Designing a minibinder against an Amnibacterium N-acetyltransferase

The site on this Amnibacterium N-acetyltransferase posed a mixed chemical problem. Its strands and loops were rich in acidic side chains, interspersed with small nonpolar patches, so a binder had to accommodate both charge and exposed hydrocarbon. All structures and effects described here came from computational prediction of the interface, and none were measured.

Target sequence: MTEISVEHDAEHDRYVALLEGEPIGELVYRDTAEGRVFTHSGIVPEHEHHGYGTQMVRAGLDDTRQAGIRPIGQCPMVRNFLAEHPDYARPLER

Starting binder, 71 residues: SSEDDRERLASMRSFWAQKQLRRFRARGVVDEASRAKFRRIMDRAIRFFRENGRDRYADLLEAARDRALAA

Predicted starting complex, target first:
Amino acid sequence: MTEISVEHDAEHDRYVALLEGEPIGELVYRDTAEGRVFTHSGIVPEHEHHGYGTQMVRAGLDDTRQAGIRPIGQCPMVRNFLAEHPDYARPLER
Amino acid sequence: SSEDDRERLASMRSFWAQKQLRRFRARGVVDEASRAKFRRIMDRAIRFFRENGRDRYADLLEAARDRALAA
């Protein structure tokens, strides 16, 4: 059972996925008046197809929702995730 | 492209190494497990940049690692 950790690189508008301390992917966004638009996502080829992309997207959306920001999926990975988990499209309001 | 992928990975490696440097420098008392984790992350970043022809930056990371561990 291998899990990633996810760090928010706010200076570069992205979430970085780490596997055992190694950067393996990123989830990039652009904040707009309408919400946080996720424009790019990727996992390095050596670590594809292990569920890490889904873990990265889940963590990035969790952070975005908890900040009260509406997530908007432009890249395929996030669009697919939001289609399968529609409750993630709503921010967590206070 | 593979060149774009290498640039993205280099950017992520630099981000993680710099974040670890900042975290480690900010701590007062650091146990041996924390020191070992810090060294491992820095060593991997240094190796990555040397293998990718970025020896000057790898040297800077190595010196920063050594200064932080000596504190």
């Amino acid at each position: 059972m291998t899990e990633i950790s996810v760090e928010h690189d706010a200076e570069h508008d992205r979430y970085v996925a780490l596997l055992e301390g190694e950067p393996i992917g990123e989830l990039v966004y652009r904040d707009t008046a309408e919400g946080r638009v996720f424009t790019h996502s990727g996992i390095v080829p050596e670590h594809e197809h292990h569920g890490y992309g889904t873990q990265m997207v889940r963590a990035g959306l969790d952070d975005t929702r908890q900040a009260g920001i509406r997530p908007i999926g432009q890249c395929p990975m996030v669009r697919n995730f939001l289609a399968e988990h529609p409750d993630y499209a709503r921010p967590l309001e206070r | 492209s593979s060149e774009d992928d290498r640039e993205r990975l280099a950017s992520m490696r630099s981000f993680w190494a710099q974040k670890q440097l900042r975290r480690f420098r900010a701590r007062g008392v650091v146990d041996e497990a924390s020191r070992a984790k810090f060294r491992r992350i820095m060593d991997r970043a240094i190796r990555f940049f040397r293998e990718n022809g970025r020896d000057r930056y790898a040297d800077l990371l190595e010196a920063a690692r050594d200064r932080a561990l000596a504190a």

In the starting model, the binder's first helix supplied most of the contacts. Its M12, F15 and W16 lay across a surface that included target V16, L18 and P23, and its S11 hydrogen-bonded to target R14. Salt bridges joined binder R8 to target E26, binder R13 and R44 to target E22, and binder K19 and R23 to target E7. All mutations were in the binder, and each mutant was compared with the baseline, meaning the best design up to that point.

1. The R8→Y/W16→T/I41→L change seemed to hurt predicted binding. The mutant could not be placed reliably on the target, so its contacts were unknown. Tyrosine lacked the charge that R8 had offered target E26, and threonine was much smaller than W16, which had covered target E7, L18 and P23. I41, in the second helix, had only grazed target G21. No one mutation could be blamed, and the starting design remained the baseline.

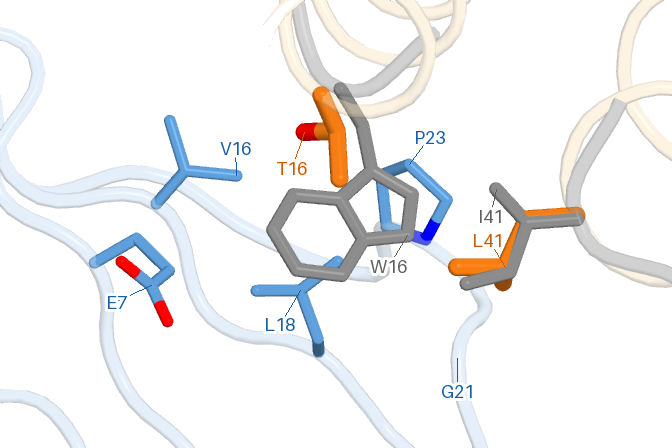
W16→T and I41→L, overlaid on the earlier pose near target E7, L18, G21 and P23, with old side chains gray, new ones orange and target residues blue. Each close-up shows one of several predicted models, with close polar atoms joined by dashes; only those that persist from model to model count as bonds in the text.

2. R23→I, in the first helix, favored predicted binding and became the baseline. Arginine had formed a salt bridge with target E7, whereas isoleucine made no lasting contact with the target. The contacts did not explain the gain, though binder K19 also paired with E7 and may have made a second positive charge unnecessary.

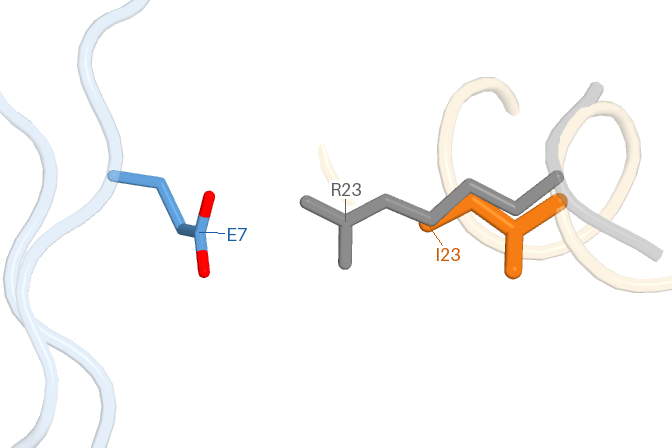
R23→I beside target E7.

3. For S11→A, the model expected binding to fall sharply, and the mutation was dropped. Serine had hydrogen-bonded to target R14 from the first helix, and the alanine mutant had no dependable bound position. Since the two residues differ only by a hydroxyl, that small polar group probably helped to locate the helix on the target.

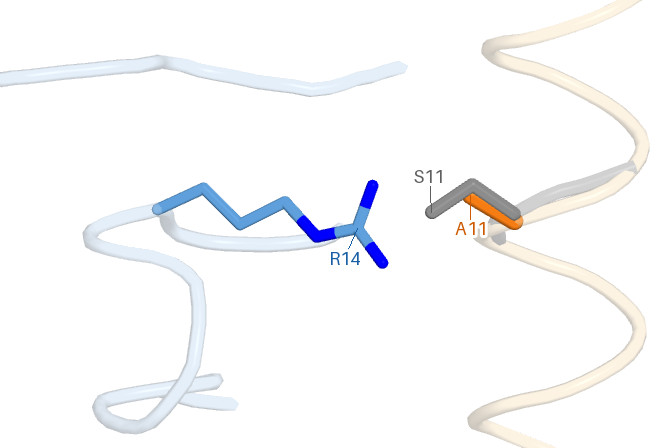
S11→A, overlaid on the earlier pose beside target R14.

4. Against the target, the I41→L form was predicted to perform far worse than the baseline and was discarded. Its placement became uncertain, a result that the faint contact between I41 and target G21 did not explain. Leucine has the same mass but branches farther from the backbone, which may have disturbed the fit between the binder's own helices.

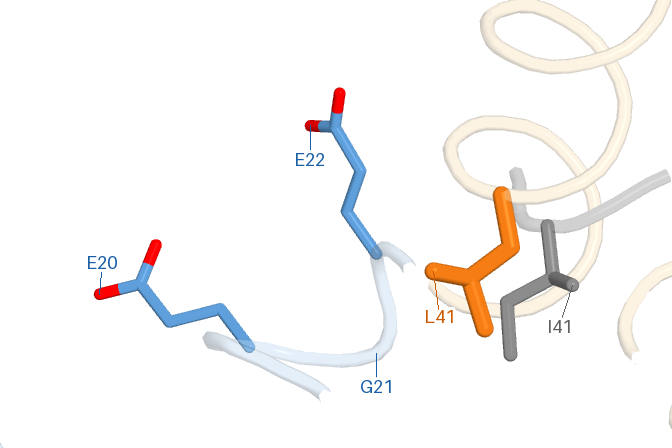
I41→L near target E20, G21 and E22.

5. For F15→Y/I23→K/I41→L, predicted binding moved steeply downward, and the baseline stood. No trustworthy complex emerged. F15 had rested against target E7, D9 and V16, where tyrosine would add a hydroxyl, and lysine restored a positive charge at position 23. Because I41→L had already caused a large drop alone, little could be learned about the other mutations.

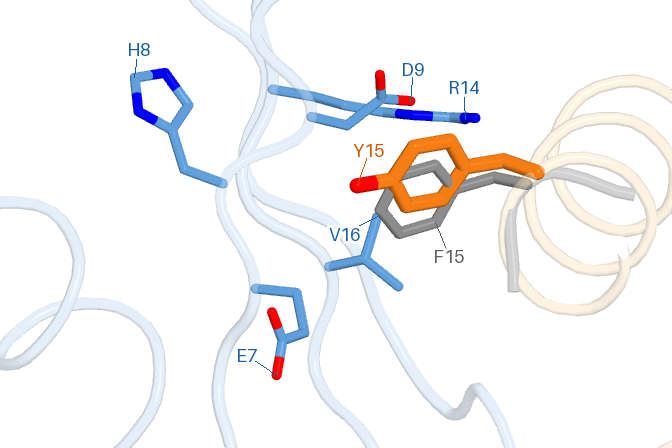
F15→Y, overlaid on the earlier pose among target E7, D9, R14 and V16.

6. The M12→I change seemed to hurt predicted binding badly and was not kept. Methionine had occupied the middle of the interface, against target V16, P23, G25 and E26, and the mutant's binding position was unresolved. Isoleucine is also nonpolar but is shorter and less flexible, so it may have fitted poorly with the surrounding residues of this baseline.

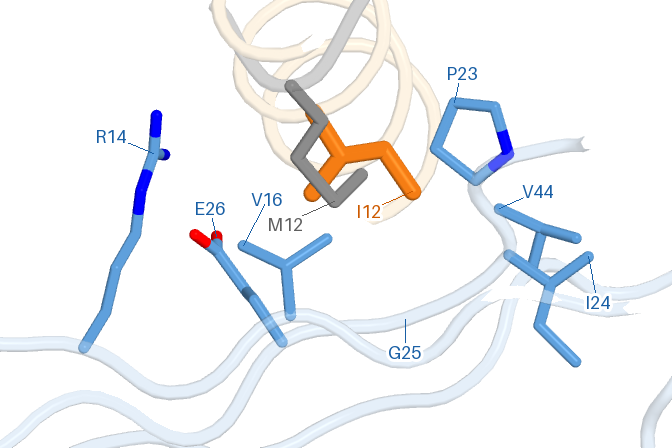
M12→I among target V16, P23, G25 and E26.

7. R8→A/F15→Y/I41→W strongly disfavored predicted binding and was set aside. Alanine could not reproduce the salt bridge from R8 to target E26 or its contact with target H40. The mutant also changed the ring lying over target V16 and put a much bulkier residue at position 41. With no reliable model of the complex, these possible causes could not be separated.

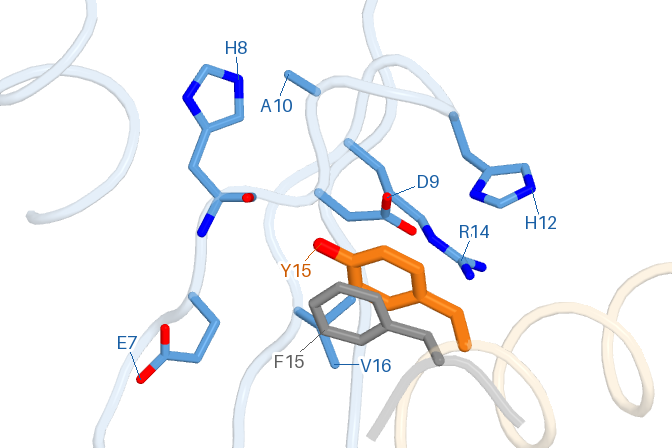
F15→Y, overlaid on the earlier pose near target E7, D9, R14 and V16.

8. For S11→A/K19→Y/R44→D, the model expected a large fall in binding, leaving the baseline unchanged. The mutant found no convincing position on the target. K19 had paired with target E7, while R44 had paired with target E22 and hydrogen-bonded to the backbone of target E20. Aspartate would probably be repelled by this acidic loop, but S11→A was damaging enough alone to account for the result.

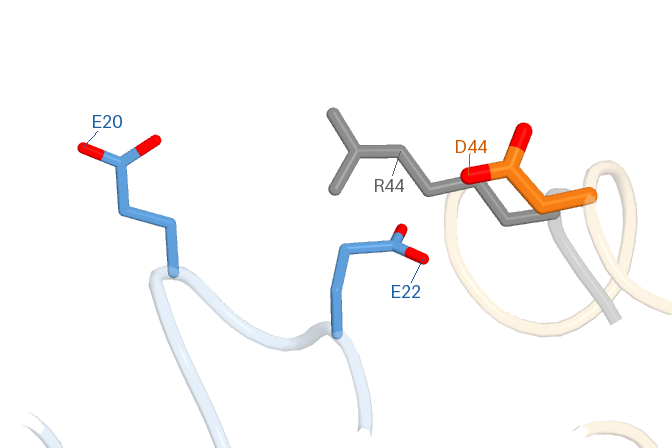
R44→D, overlaid on the earlier pose beside target E20 and E22.

9. The Q20→H form was predicted to perform far worse than the baseline and was not retained. Q20, in the first helix, had made no steady contact with the target, yet the mutant could not be positioned with confidence. The contacts offered no explanation, although histidine's weaker tendency to form helices might have contributed.

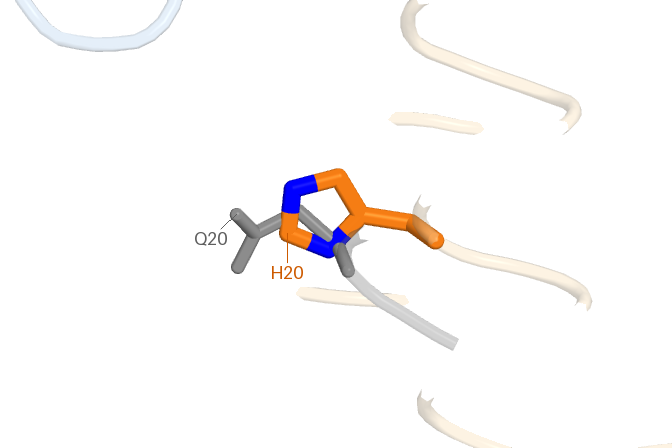
Q20→H, with no target residue close enough to be drawn.

10. With L9→I/R13→L/R44→K, the direction of predicted binding was sharply downward, so the baseline stayed. The bound arrangement was again uncertain. L9 had only brushed target P23, but R13 and R44 had both formed salt bridges with target E22. Leucine removed one charge, and lysine kept the other with fewer hydrogen-bond donors. Together they may have weakened the hold on that part of the target, though neither was tested alone.

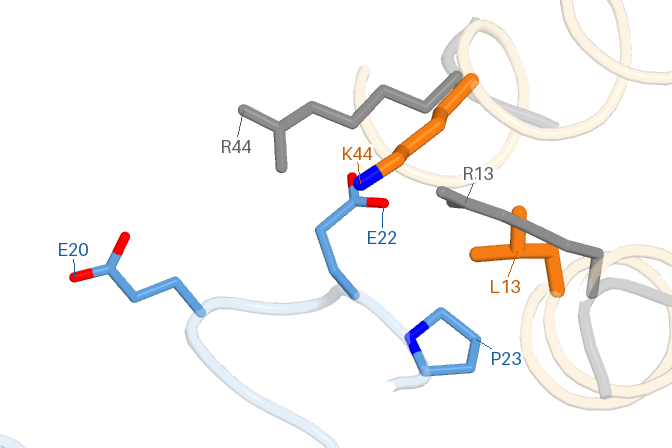
R13→L and R44→K, overlaid on the earlier pose near target E20, E22 and P23.

11. The A10→I/R13→H/F48→V change seemed to help predicted binding, and all three mutations entered the baseline. H13 kept arginine's contact with target P23 but lost the salt bridge to target E22, suggesting that this bridge was dispensable here. Positions 10 and 48 had no steady target contact before or after, so any effect probably came through the binder's own structure. The gain could not be assigned to one mutation.

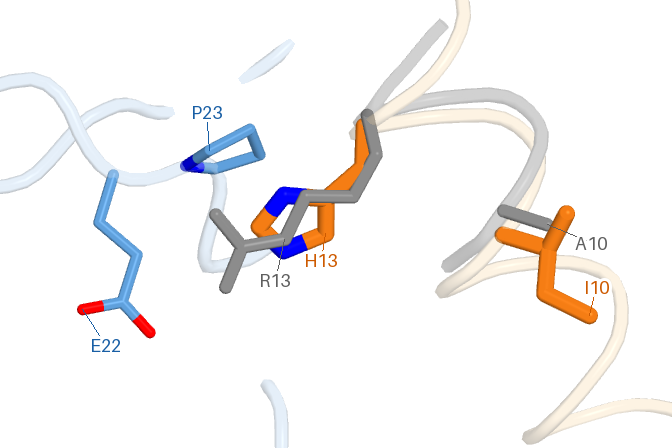
R13→H and A10→I near target E22 and P23.

12. M12→I, made on this newer baseline, favored predicted binding and was carried forward. Isoleucine kept methionine's contacts with target V16, G25 and E26 and also reached target P23 and I24. Binder R8 exchanged its contact with target H40 for one with G42, and binder D5 met target P45, suggesting a small shift of the helix. The same mutation had been strongly unfavorable in mutant 6, so its fit apparently depended on one or more of the mutations from mutant 11.

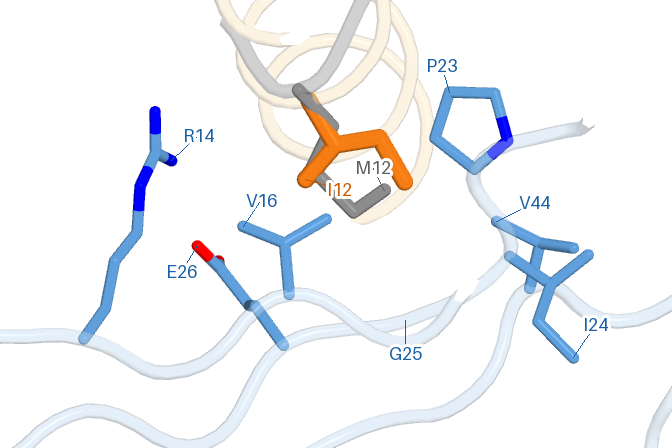
M12→I among target V16, P23, I24, G25 and E26.

13. For R8→K/F15→S/K19→A, the model expected binding to drop steeply, and none of the mutations was kept. The mutant had no reliable placement. Serine removed the ring that had covered target E7, D9 and V16, alanine removed the charge paired with target E7, and lysine shortened the side chain reaching for target E26. Losing nonpolar surface and charge pairing together was a plausible cause.

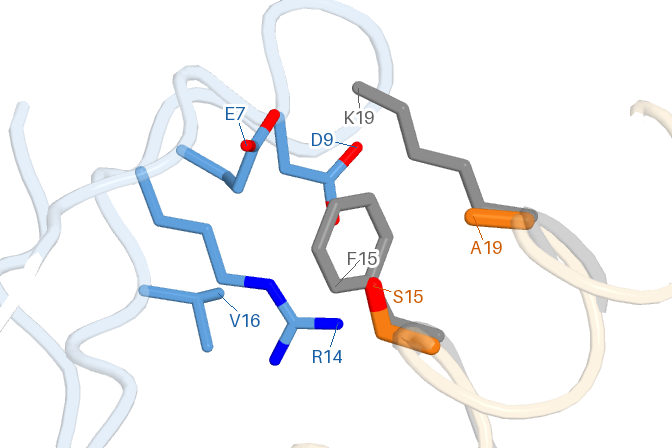
F15→S and K19→A, overlaid on the earlier pose near target E7, D9 and V16.

14. The S1→M/S14→T/W16→A form was predicted to outperform the baseline and replaced it. Positions 1 and 14 made no steady target contact in either design. A16 still touched target P23 but gave up tryptophan's contacts with target E7 and L18 and its hydrogen bond to the backbone of target G21. In the second helix, R40 gained a hydrogen bond to the backbone of target E20, and I41 settled against target G21. Binder R8 returned from target G42 to H40, while D5 lost target P45 and I12 lost target I24. Removing the large ring may have let the second helix approach the loop, but W16→A was not tested alone.

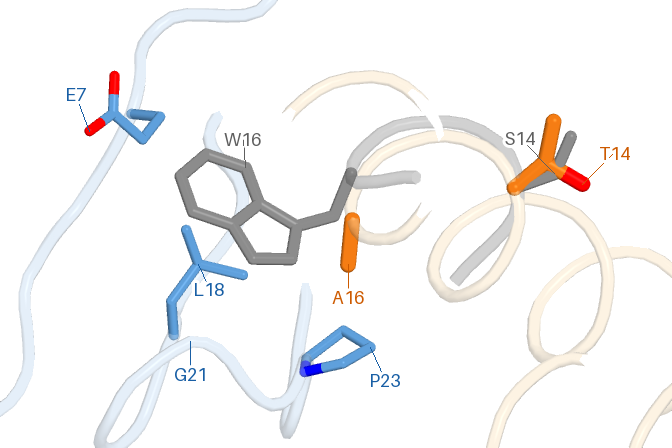
W16→A and S14→T near target E7, L18, G21 and P23.

15. For H13→F, predicted binding moved downward, and histidine was retained. Phenylalanine kept the contact with target P23 and added one with target E22, which binder R44 also now lay against. The extra contact brought no benefit, perhaps because a wholly nonpolar ring was a poor neighbor for a carboxylate.

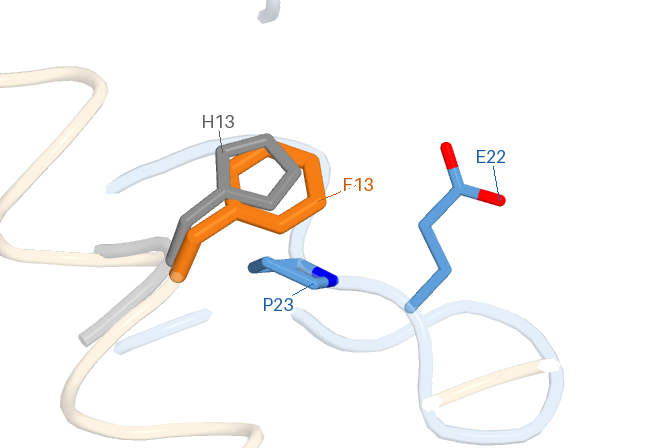
H13→F beside target E22 and P23.

16. The K19→W change seemed to hurt predicted binding severely and was rejected. Tryptophan touched target E7 and L18, as lysine had, but could not form the salt bridge to E7. Binder R40 also lost its hydrogen bond to target E20, and binder R44 lost a salt bridge to target E46. A new backbone hydrogen bond between binder S11 and target R14, and added contact between R44 and target E22, did not compensate. Lysine probably suited this spot because its hydrocarbon stem could lie along L18 while its charged tip met E7.

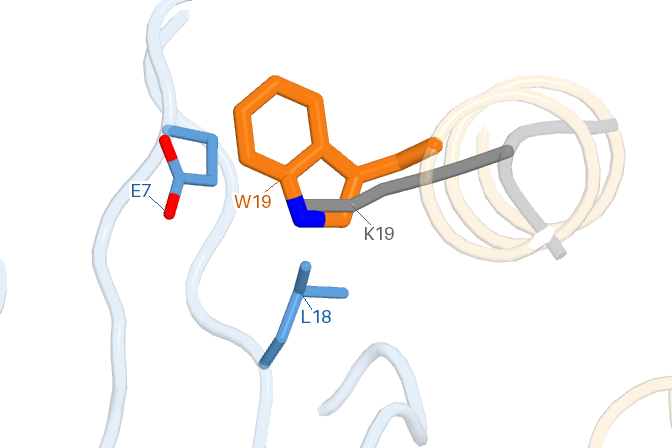
K19→W beside target E7 and L18.

The best design overall was mutant 14, which carried S1→M/A10→I/M12→I/R13→H/S14→T/W16→A/R23→I/F48→V. It was predicted to bind far better than the starting design, and its interface was modelled with confidence.

Final sequence: MSEDDRERLISIHTFAAQKQLRIFRARGVVDEASRAKFRRIMDRAIRVFRENGRDRYADLLEAARDRALAA

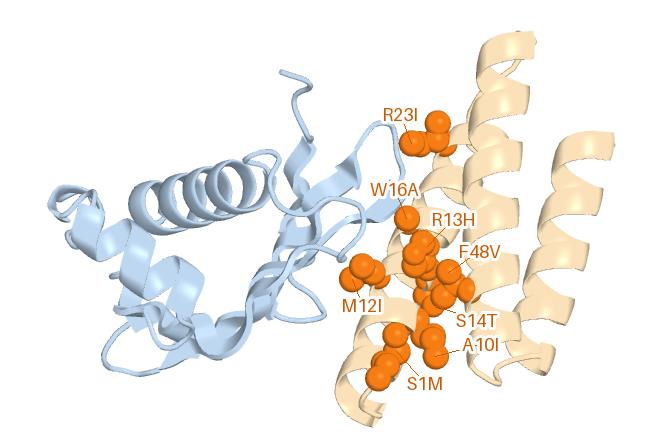
The final complex, with the target pale blue, the binder pale orange and side chains that differ from the start shown as orange spheres.

The predictions favored a compact nonpolar center surrounded by well-placed polar groups. At the center, binder I12 covered target V16 and P23, F15 lay over target E7, D9 and V16, and H13 and the small A16 met target P23. Around them, single mutations supported a hydroxyl at position 11 for target R14 and a lysine at 19 for target E7. The favored design also paired R8 with target E26, R44 with target E22 and E46, and R40 with the backbone of target E20, although these arginines and F15 were never tested individually.

The predictions argued against alanine at 11, large aromatics at 13 or 19, leucine in place of I41 beside target G21, and histidine at 20. Despite the target's acidity, they did not reward every salt bridge, since those from positions 13 and 23 were given up in improved designs. They also favored isoleucine at 12 only after other positions had changed, so a side chain's fit had to be judged in the design that carried it.